# Editing a nanobody against a bacterial SCP orthologue domain

The target is an SCP orthologue domain-containing protein from Actinomycetota, possibly just one domain of it.

Target sequence: MVRTAVRFTLEELAERAPGRSVEIRVPPHGAVQAIEGPRHTRGTPPNVVETDGETWLGLVTGRIAWDEAVADGRVRASGERADLGGHVPFGPRFTG

Starting nanobody: QVQLVESGGGMVQPGGSLRLSCAASGFTYDTLNMSWVRRAPGKGPEWVSYIFPKIGFTIYADSVKGRFTISRDNAKNTLYLQMNSLKPEDTALYYCARDDKVGGKYEYYWGQGTQVTVSS

The predicted pose of the binder on its target:
Amino acid sequence: MVRTAVRFTLEELAERAPGRSVEIRVPPHGAVQAIEGPRHTRGTPPNVVETDGETWLGLVTGRIAWDEAVADGRVRASGERADLGGHVPFGPRFTG
Amino acid sequence: QVQLVESGGGMVQPGGSLRLSCAASGFTYDTLNMSWVRRAPGKGPEWVSYIFPKIGFTIYADSVKGRFTISRDNAKNTLYLQMNSLKPEDTALYYCARDDKVGGKYEYYWGQGTQVTVSS
Repeated sequence: MVRTAVRFTLEELAERAPGRSVEIRVPPHGAVQAIEGPRHTRGTPPNVVETDGETWLGLVTGRIAWDEAVADGRVRASGERADLGGHVPFGPRFTG
Repeated sequence: QVQLVESGGGMVQPGGSLRLSCAASGFTYDTLNMSWVRRAPGKGPEWVSYIFPKIGFTIYADSVKGRFTISRDNAKNTLYLQMNSLKPEDTALYYCARDDKVGGKYEYYWGQGTQVTVSS
């Protein structure tokens, strides 16, 4: 089920890259905070990655490249440190 | 010292079946996620299936869903891919892959692959 897979992989990301510097949102299924770095401070934009369940699962499995998904709008990444390009995929990287 | 060795490939006619095995050794963490990846002639690598062994959760590429089954025997530290209803499009070099956490970072490891050829 997509919801279960999204929630599990979000929790897996948080275990692989623990921290509170980036919020990863995959509505309606779930969200986590991950990645070491400074926490959001008052008066600065938060670091947020937002995407849908299909795109998120594609990213974690390596079916969808991070840079392509950001460029074509399947991922909205806002904030200076909202970059998951070293943390996805969990498996093999598919580079052209 | 980390090793992944794939086996079970071969030549089969369309509609046939094969079971691939991947023996894993030398890993620091034995519950990390595992996957099968394939590379067809003239193409880049394609993700096939992914397993989270801790909870037994599995994900498949749409092109193999319903035909392939990933599984793991934790006692033997061996990953399997049961491939049924094989098509010529499934012809590829098949790799198993997994992460390991080394020095505080996850590192990705591939085996040498096992060849699957589906032709009439």

The target site includes a helical stretch bearing A5, F8, E12, E15 and R16, another bearing L57 and T61, and loops containing R63 and F90 to F94. All structures and outcomes here come from computation, with no affinity measured.

Numbering is sequential along each chain, without an antibody scheme. Edits are always to the binder, and target residues are marked as such. Each trial starts from the parent, the best design so far, and only helpful trials change it.

## Trial 1

Q: The starting design has no reliable pose, so its contacts are unknown. What does F52I+F57Y in CDR2 do?

A: The pair is predicted to be helpful and is kept. I52 rests on target F8, and Y57 on target M1, A5 and L57. Both plausibly suit this hydrophobic surface, though neither can be credited alone.

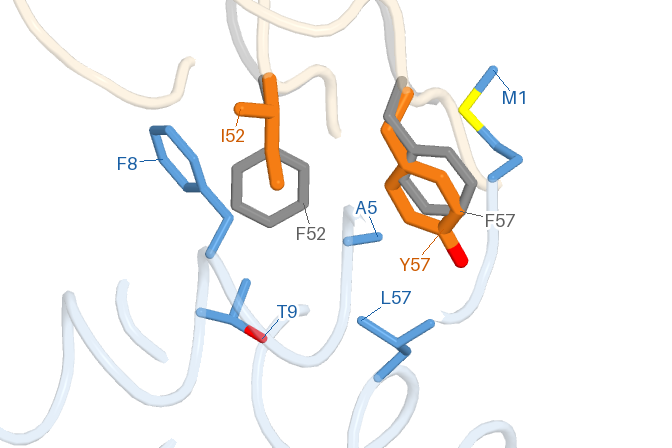
F52I+F57Y by target M1, A5, F8, T9 and L57, the old binder overlaid on the new pose (old side chains gray, new orange, target blue). Each close-up shows one of several predicted models, with close polar atoms joined by dashes; the text goes by what most predictions agree on, which may be fewer bonds.

## Trial 2

Q: Binder I55 lies against target T4, A5 and F8. How does I55S fare?

A: It is predicted to be harmful, and the pose becomes uncertain. Serine is probably too small and polar to cover this patch.

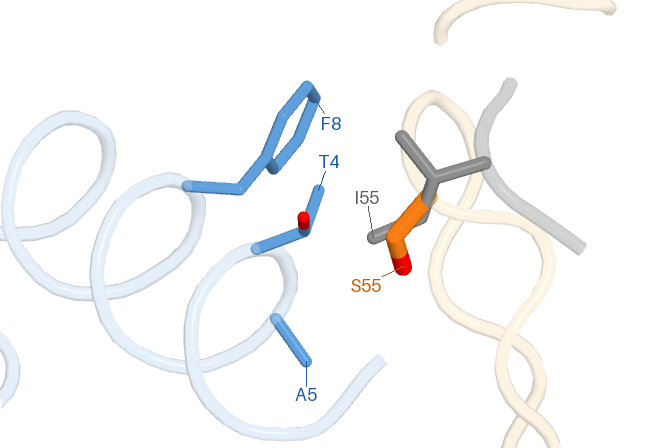
I55S overlaid on the parent's pose, by target T4, A5 and F8.

## Trial 3

Q: Binder I52 and I55 share target F8, while Y106 in CDR3 meets target R16. What about I52M+I55Y+Y106Q?

A: The set is predicted to be very harmful. No dependable pose remains to show which edit is responsible.

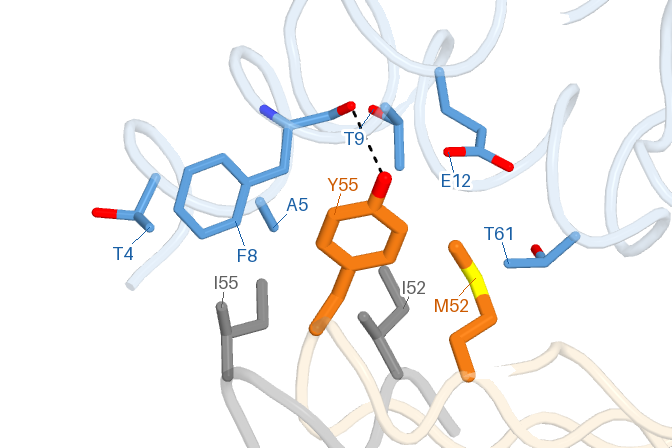
I52M+I55Y by target T4, A5, F8, T9, E12 and T61.

## Trial 4

Q: Binder M34 has no lasting contact, D99 pairs with target R16 near target E12, and Y108 touches target R16 and F90 to P92. What follows M34E+D99E+Y108D?

A: This is predicted to be helpful and becomes the parent. E99 keeps the salt bridge and hydrogen-bonds to the target G91 backbone, while D108 touches target P92. The longer glutamate may reach the loop while escaping repulsion from target E12, but its effect is not isolated.

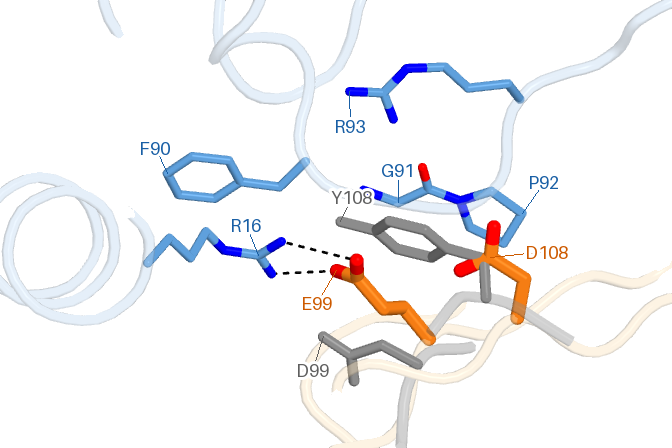
D99E+Y108D by target R16 and F90 to R93.

## Trial 5

Q: Binder Y57 covers target A5 and L57, I59 meets target T61 and R63, and R98 grazes target P92. What does Y57V+I59L+R98F do?

A: It is predicted to be harmful. V57 holds only target A5, L59 shifts to target L57, and binder I55 loses target A5. Thinner coverage of the helices may be the cost.

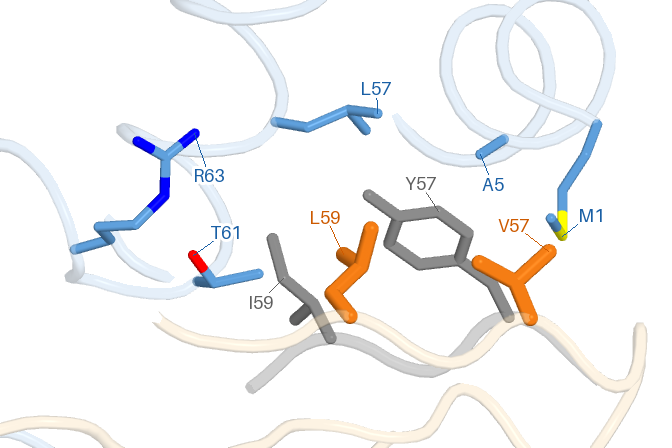
Y57V+I59L by target M1, A5, L57, T61 and R63.

## Trial 6

Q: Binder P53, V102 and G103 make no consistent target contact. What comes of P53V+V102I+G103D?

A: The trio is predicted to be helpful and carries forward. The new residues also lack steady contacts, so the gain is unexplained.

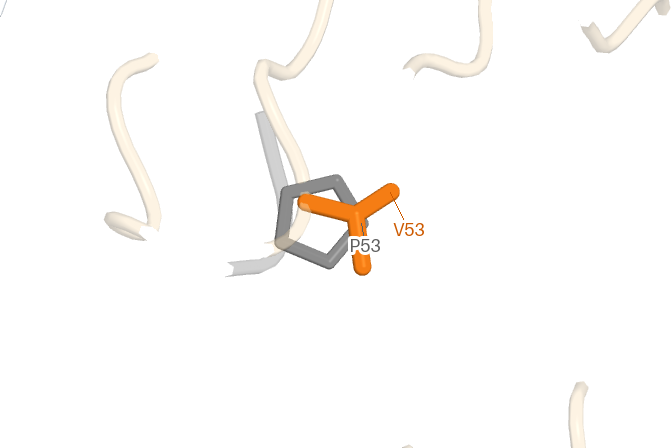
P53V, with no target residue close enough to draw.

## Trial 7

Q: Binder L32 brushes target E12 and R16, Y57 covers target M1, A5 and L57, and Y106 leans on target R16. How does L32Y+Y57F+Y106R fare?

A: It is predicted to be strongly harmful, although Y32 gains packing and R106 forms salt bridges with target E12 and E15. R106 also puts positive charge beside target R16, and binder E99 loses its backbone hydrogen bond, which may outweigh those gains.

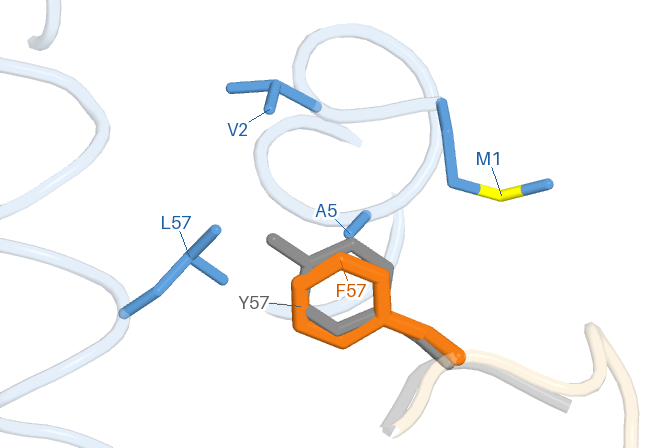
Y57F by target M1, V2, A5 and L57.

## Trial 8

Q: Binder N33 skims target R16 and F90 to P92, Y50 touches target T61 and bonds to the target F90 backbone, and D108 meets target P92. What about N33W+Y50F+D108L?

A: Together they are predicted to be very harmful. W33 packs against the loop, but F50 lacks the hydrogen-bonding hydroxyl, and binder E99 loses its bond to target G91. Added bulk may be a poor substitute for these bonds.

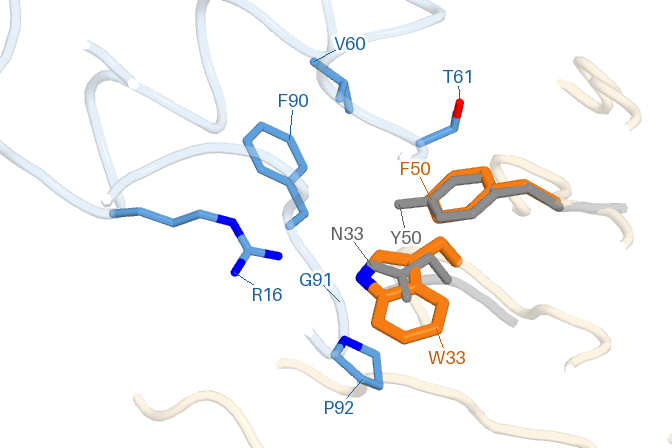
N33W+Y50F by target R16, V60, T61 and F90 to P92.

## Trial 9

Q: Binder Y106 lies against target R16. What does Y106V do alone?

A: This edit is predicted to be very harmful. Valine still touches target R16, while binder R39 loses a bond to the target G96 backbone. An aromatic ring probably suits arginine's flat, charged group better.

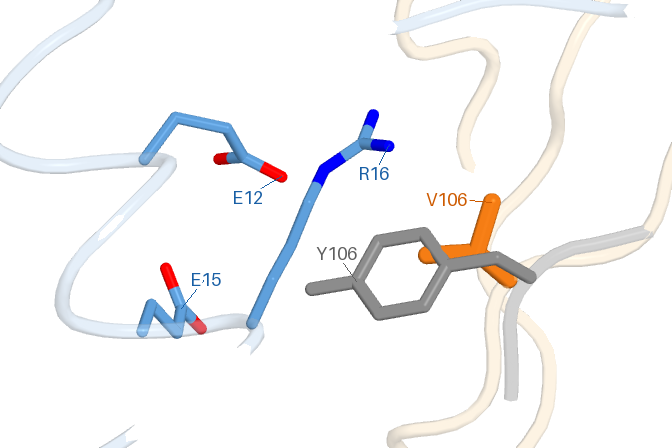
Y106V by target E12, E15 and R16.

## Trial 10

Q: Binder N33, in CDR1, only brushes target R16 and F90 to P92. What happens with N33S?

A: Serine is predicted to be severely harmful. It still grazes the loop, but binder Y50 loses its bond to target F90, and binder V37 leaves target F94. Asparagine may help seat its neighbours.

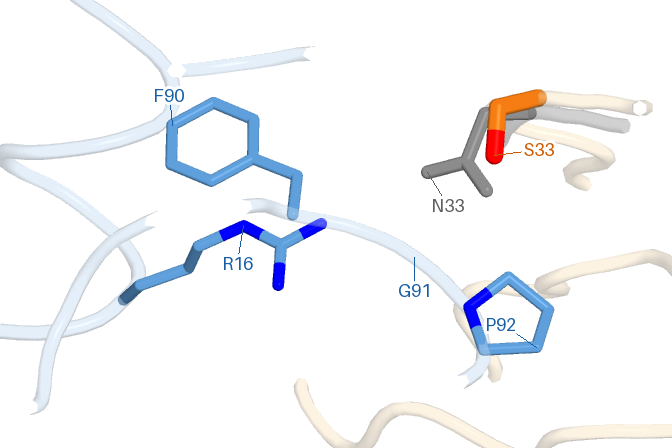
N33S by target R16 and F90 to P92.

## Trial 11

Q: Binder T31 has no stable contact, N33 skims the target loop, and I52 meets target F8. How does T31V+N33S+I52F fare?

A: The combination is predicted to be harmful. F52 spreads over target F8, T9, V60 and T61, and binder K101 pairs with target E12. These gains may only partly offset the serine.

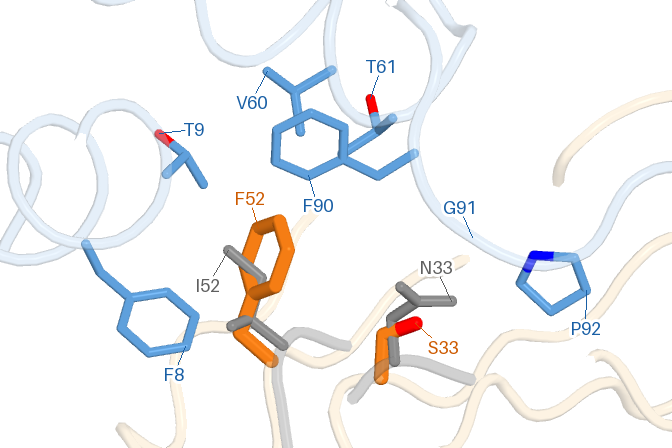
N33S+I52F by target F8, T9, V60, T61 and F90 to P92.

## Trial 12

Q: Binder I102 has no regular target partner. What does the reversal I102V do?

A: It is predicted to be harmless, leaving things about level, and the parent keeps I102. Valine has no steady contact either, which suggests that trial 6 owed more to its other edits.

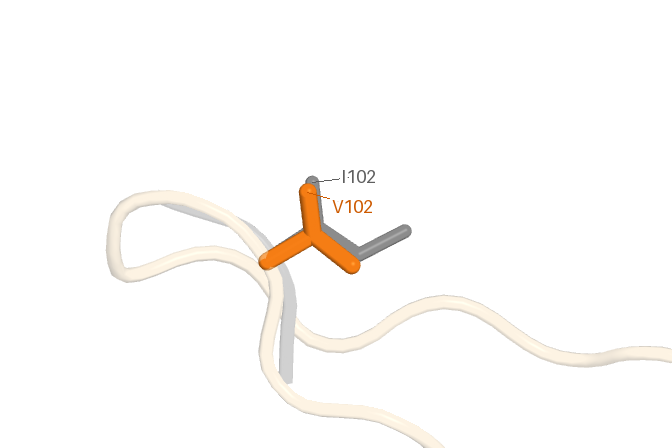
I102V, with no target residue in drawing range.

## Trial 13

Q: Binder E107 has no persistent target contact. What follows the charge reversal E107R?

A: It is predicted to be helpful and is adopted. R107 finds no partner itself, but binder N33 and Y50 now bond to the target G91 backbone, and D108 to that of target R93, while some other contacts lapse. The effect seems indirect, perhaps through CDR3's shape.

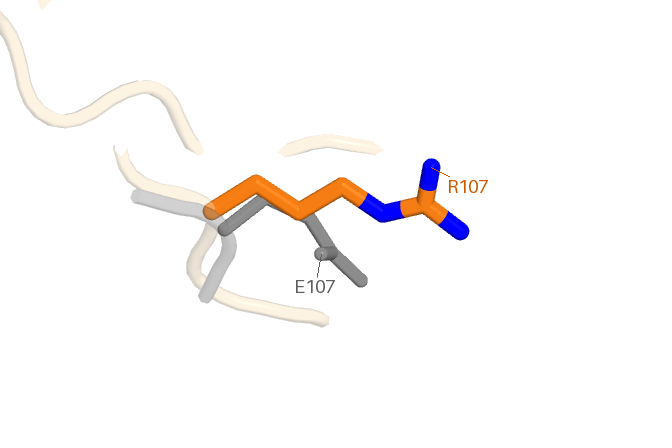
E107R, with no target residue near enough to show.

## Trial 14

Q: Binder R98 just reaches target P92. What about R98L?

A: The swap is predicted to be harmless but brings no clear gain, so R98 stays. Leucine makes the same glancing contact, suggesting that the charge matters little.

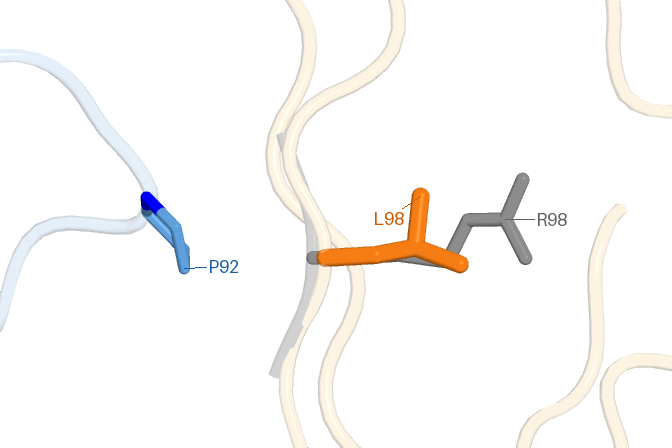
R98L by target P92.

## Trial 15

Q: Binder I52 and K54 touch target F8, while D108 meets target P92 and bonds to target R93. What does I52W+K54F+D108Q do?

A: It is predicted to be highly harmful. F54 stays on target F8, but W52 moves to target T9, V60 and F90, and Q108 lacks the backbone bond. Tryptophan may be too large here, though the edits are not separated.

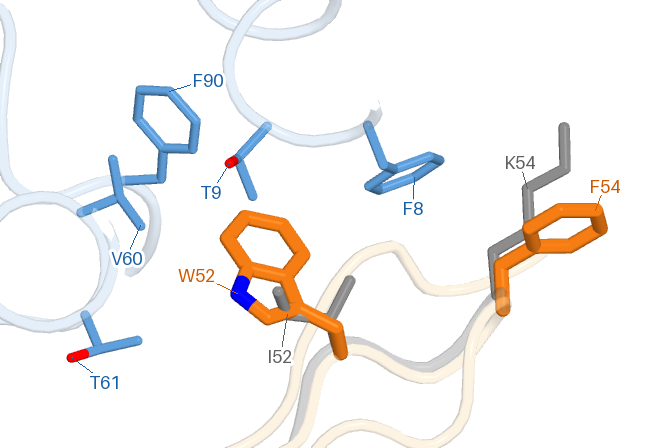
I52W+K54F by target F8, T9, V60, T61 and F90.

## Trial 16

Q: Binder N33 bonds to target G91, I52 rests on target F8, and I102 has no steady partner. How does N33D+I52F+I102V fare?

A: These edits are predicted to be very harmful. F52 packs more widely, but neither D33 nor binder Y50 bonds to target G91. Aspartate lacks asparagine's hydrogen-bond donor, a likely contributor.

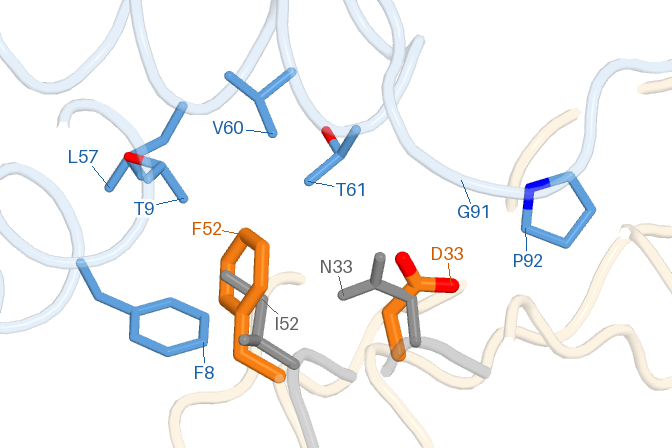
N33D+I52F by target F8, T9, L57, V60, T61, G91 and P92.

## Trial 17

Q: Binder N33 and D108 bond to the backbone of target G91 and R93, respectively. What comes of N33Y+D108T?

A: The pair is predicted to be harmful. Y33 lies on target F90 and G91, and T108 on target P92. Those bonds vanish, as does binder Y50's, and the packing apparently fails to compensate.

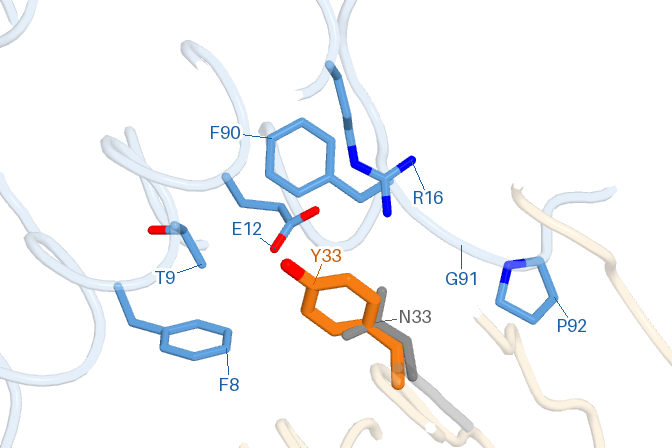
N33Y by target F8, T9, E12, R16 and F90 to P92.

## Trial 18

Q: Binder I55 covers target A5 and F8, and R98 grazes target P92. What about I55Q+R98Y?

A: This is predicted to be very harmful, leaving no trustworthy pose. Given trial 2, a polar residue at binder position 55 is the likelier cause.

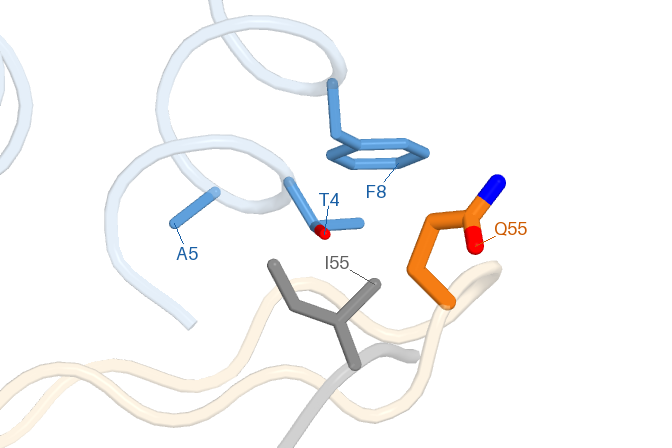
I55Q by target T4, A5 and F8.

## Trial 19

Q: Binder D108 touches target P92 and bonds to the target R93 backbone. What does D108V do?

A: Valine is predicted to be helpful and is retained. It gives up the bond but packs against target G91 and P92. Binder W110 regains target P92, Y50 switches its bond back to target F90, and N33 loses its own. A compact nonpolar group probably fits this glycine and proline surface.

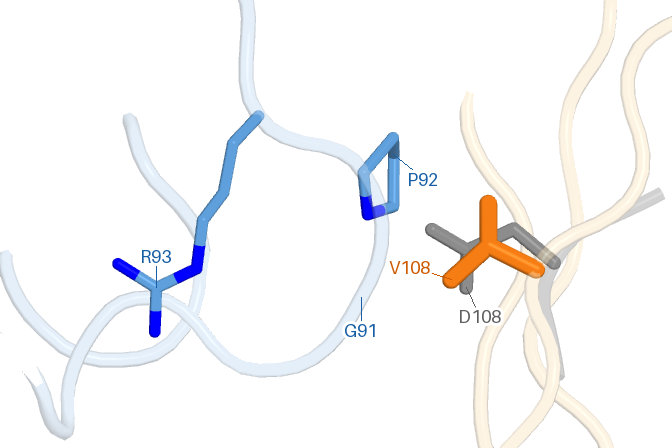
D108V by target G91, P92 and R93.

## What the predictions favor

The best design comes from trial 19, with a confident modelled interface and a large predicted improvement over the start. It carries M34E+F52I+P53V+F57Y+D99E+V102I+G103D+E107R+Y108V.

Final sequence: QVQLVESGGGMVQPGGSLRLSCAASGFTYDTLNESWVRRAPGKGPEWVSYIIVKIGYTIYADSVKGRFTISRDNAKNTLYLQMNSLKPEDTALYYCAREDKIDGKYRVYWGQGTQVTVSS

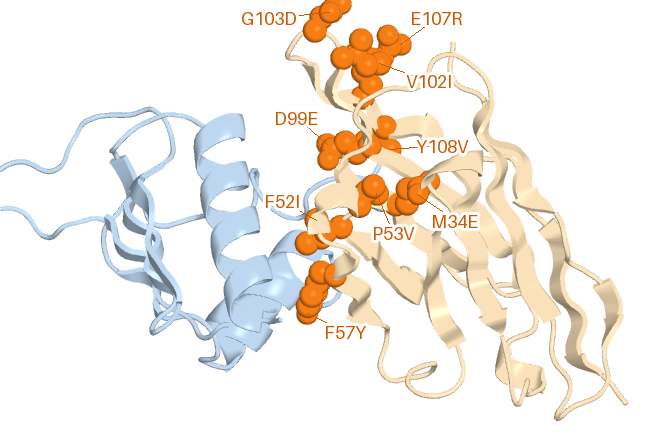
The final complex, target pale blue and binder pale orange, with side chains changed from the start as orange spheres.

On the helices, the predictions favor hydrophobic CDR2 side chains: isoleucines at 52 and 55 against target F8, tyrosine at 57 over target A5 and L57, and isoleucine at 59 on target T61. The binder's framework contributes too, with V37, P45 and W47 around target F94, and D62 paired with target R63.

At target R16, they favor a binder with glutamate at 99 and an aromatic ring at 106, while binder K101 pairs with target E15. Along the target loop at F90 to P92, they favor backbone hydrogen bonds from binder Y50 and E99, valine at 108 and asparagine at 33. Arginine at binder position 107 appears to help indirectly.

In the binder, the predictions argue against a polar residue at 55, a small one at 106 and replacing N33. Larger residues at 52 also fare poorly, although they are only tested alongside other edits. Extra packing or salt bridges often fail to pay when hydrogen bonds to the target loop are lost with them.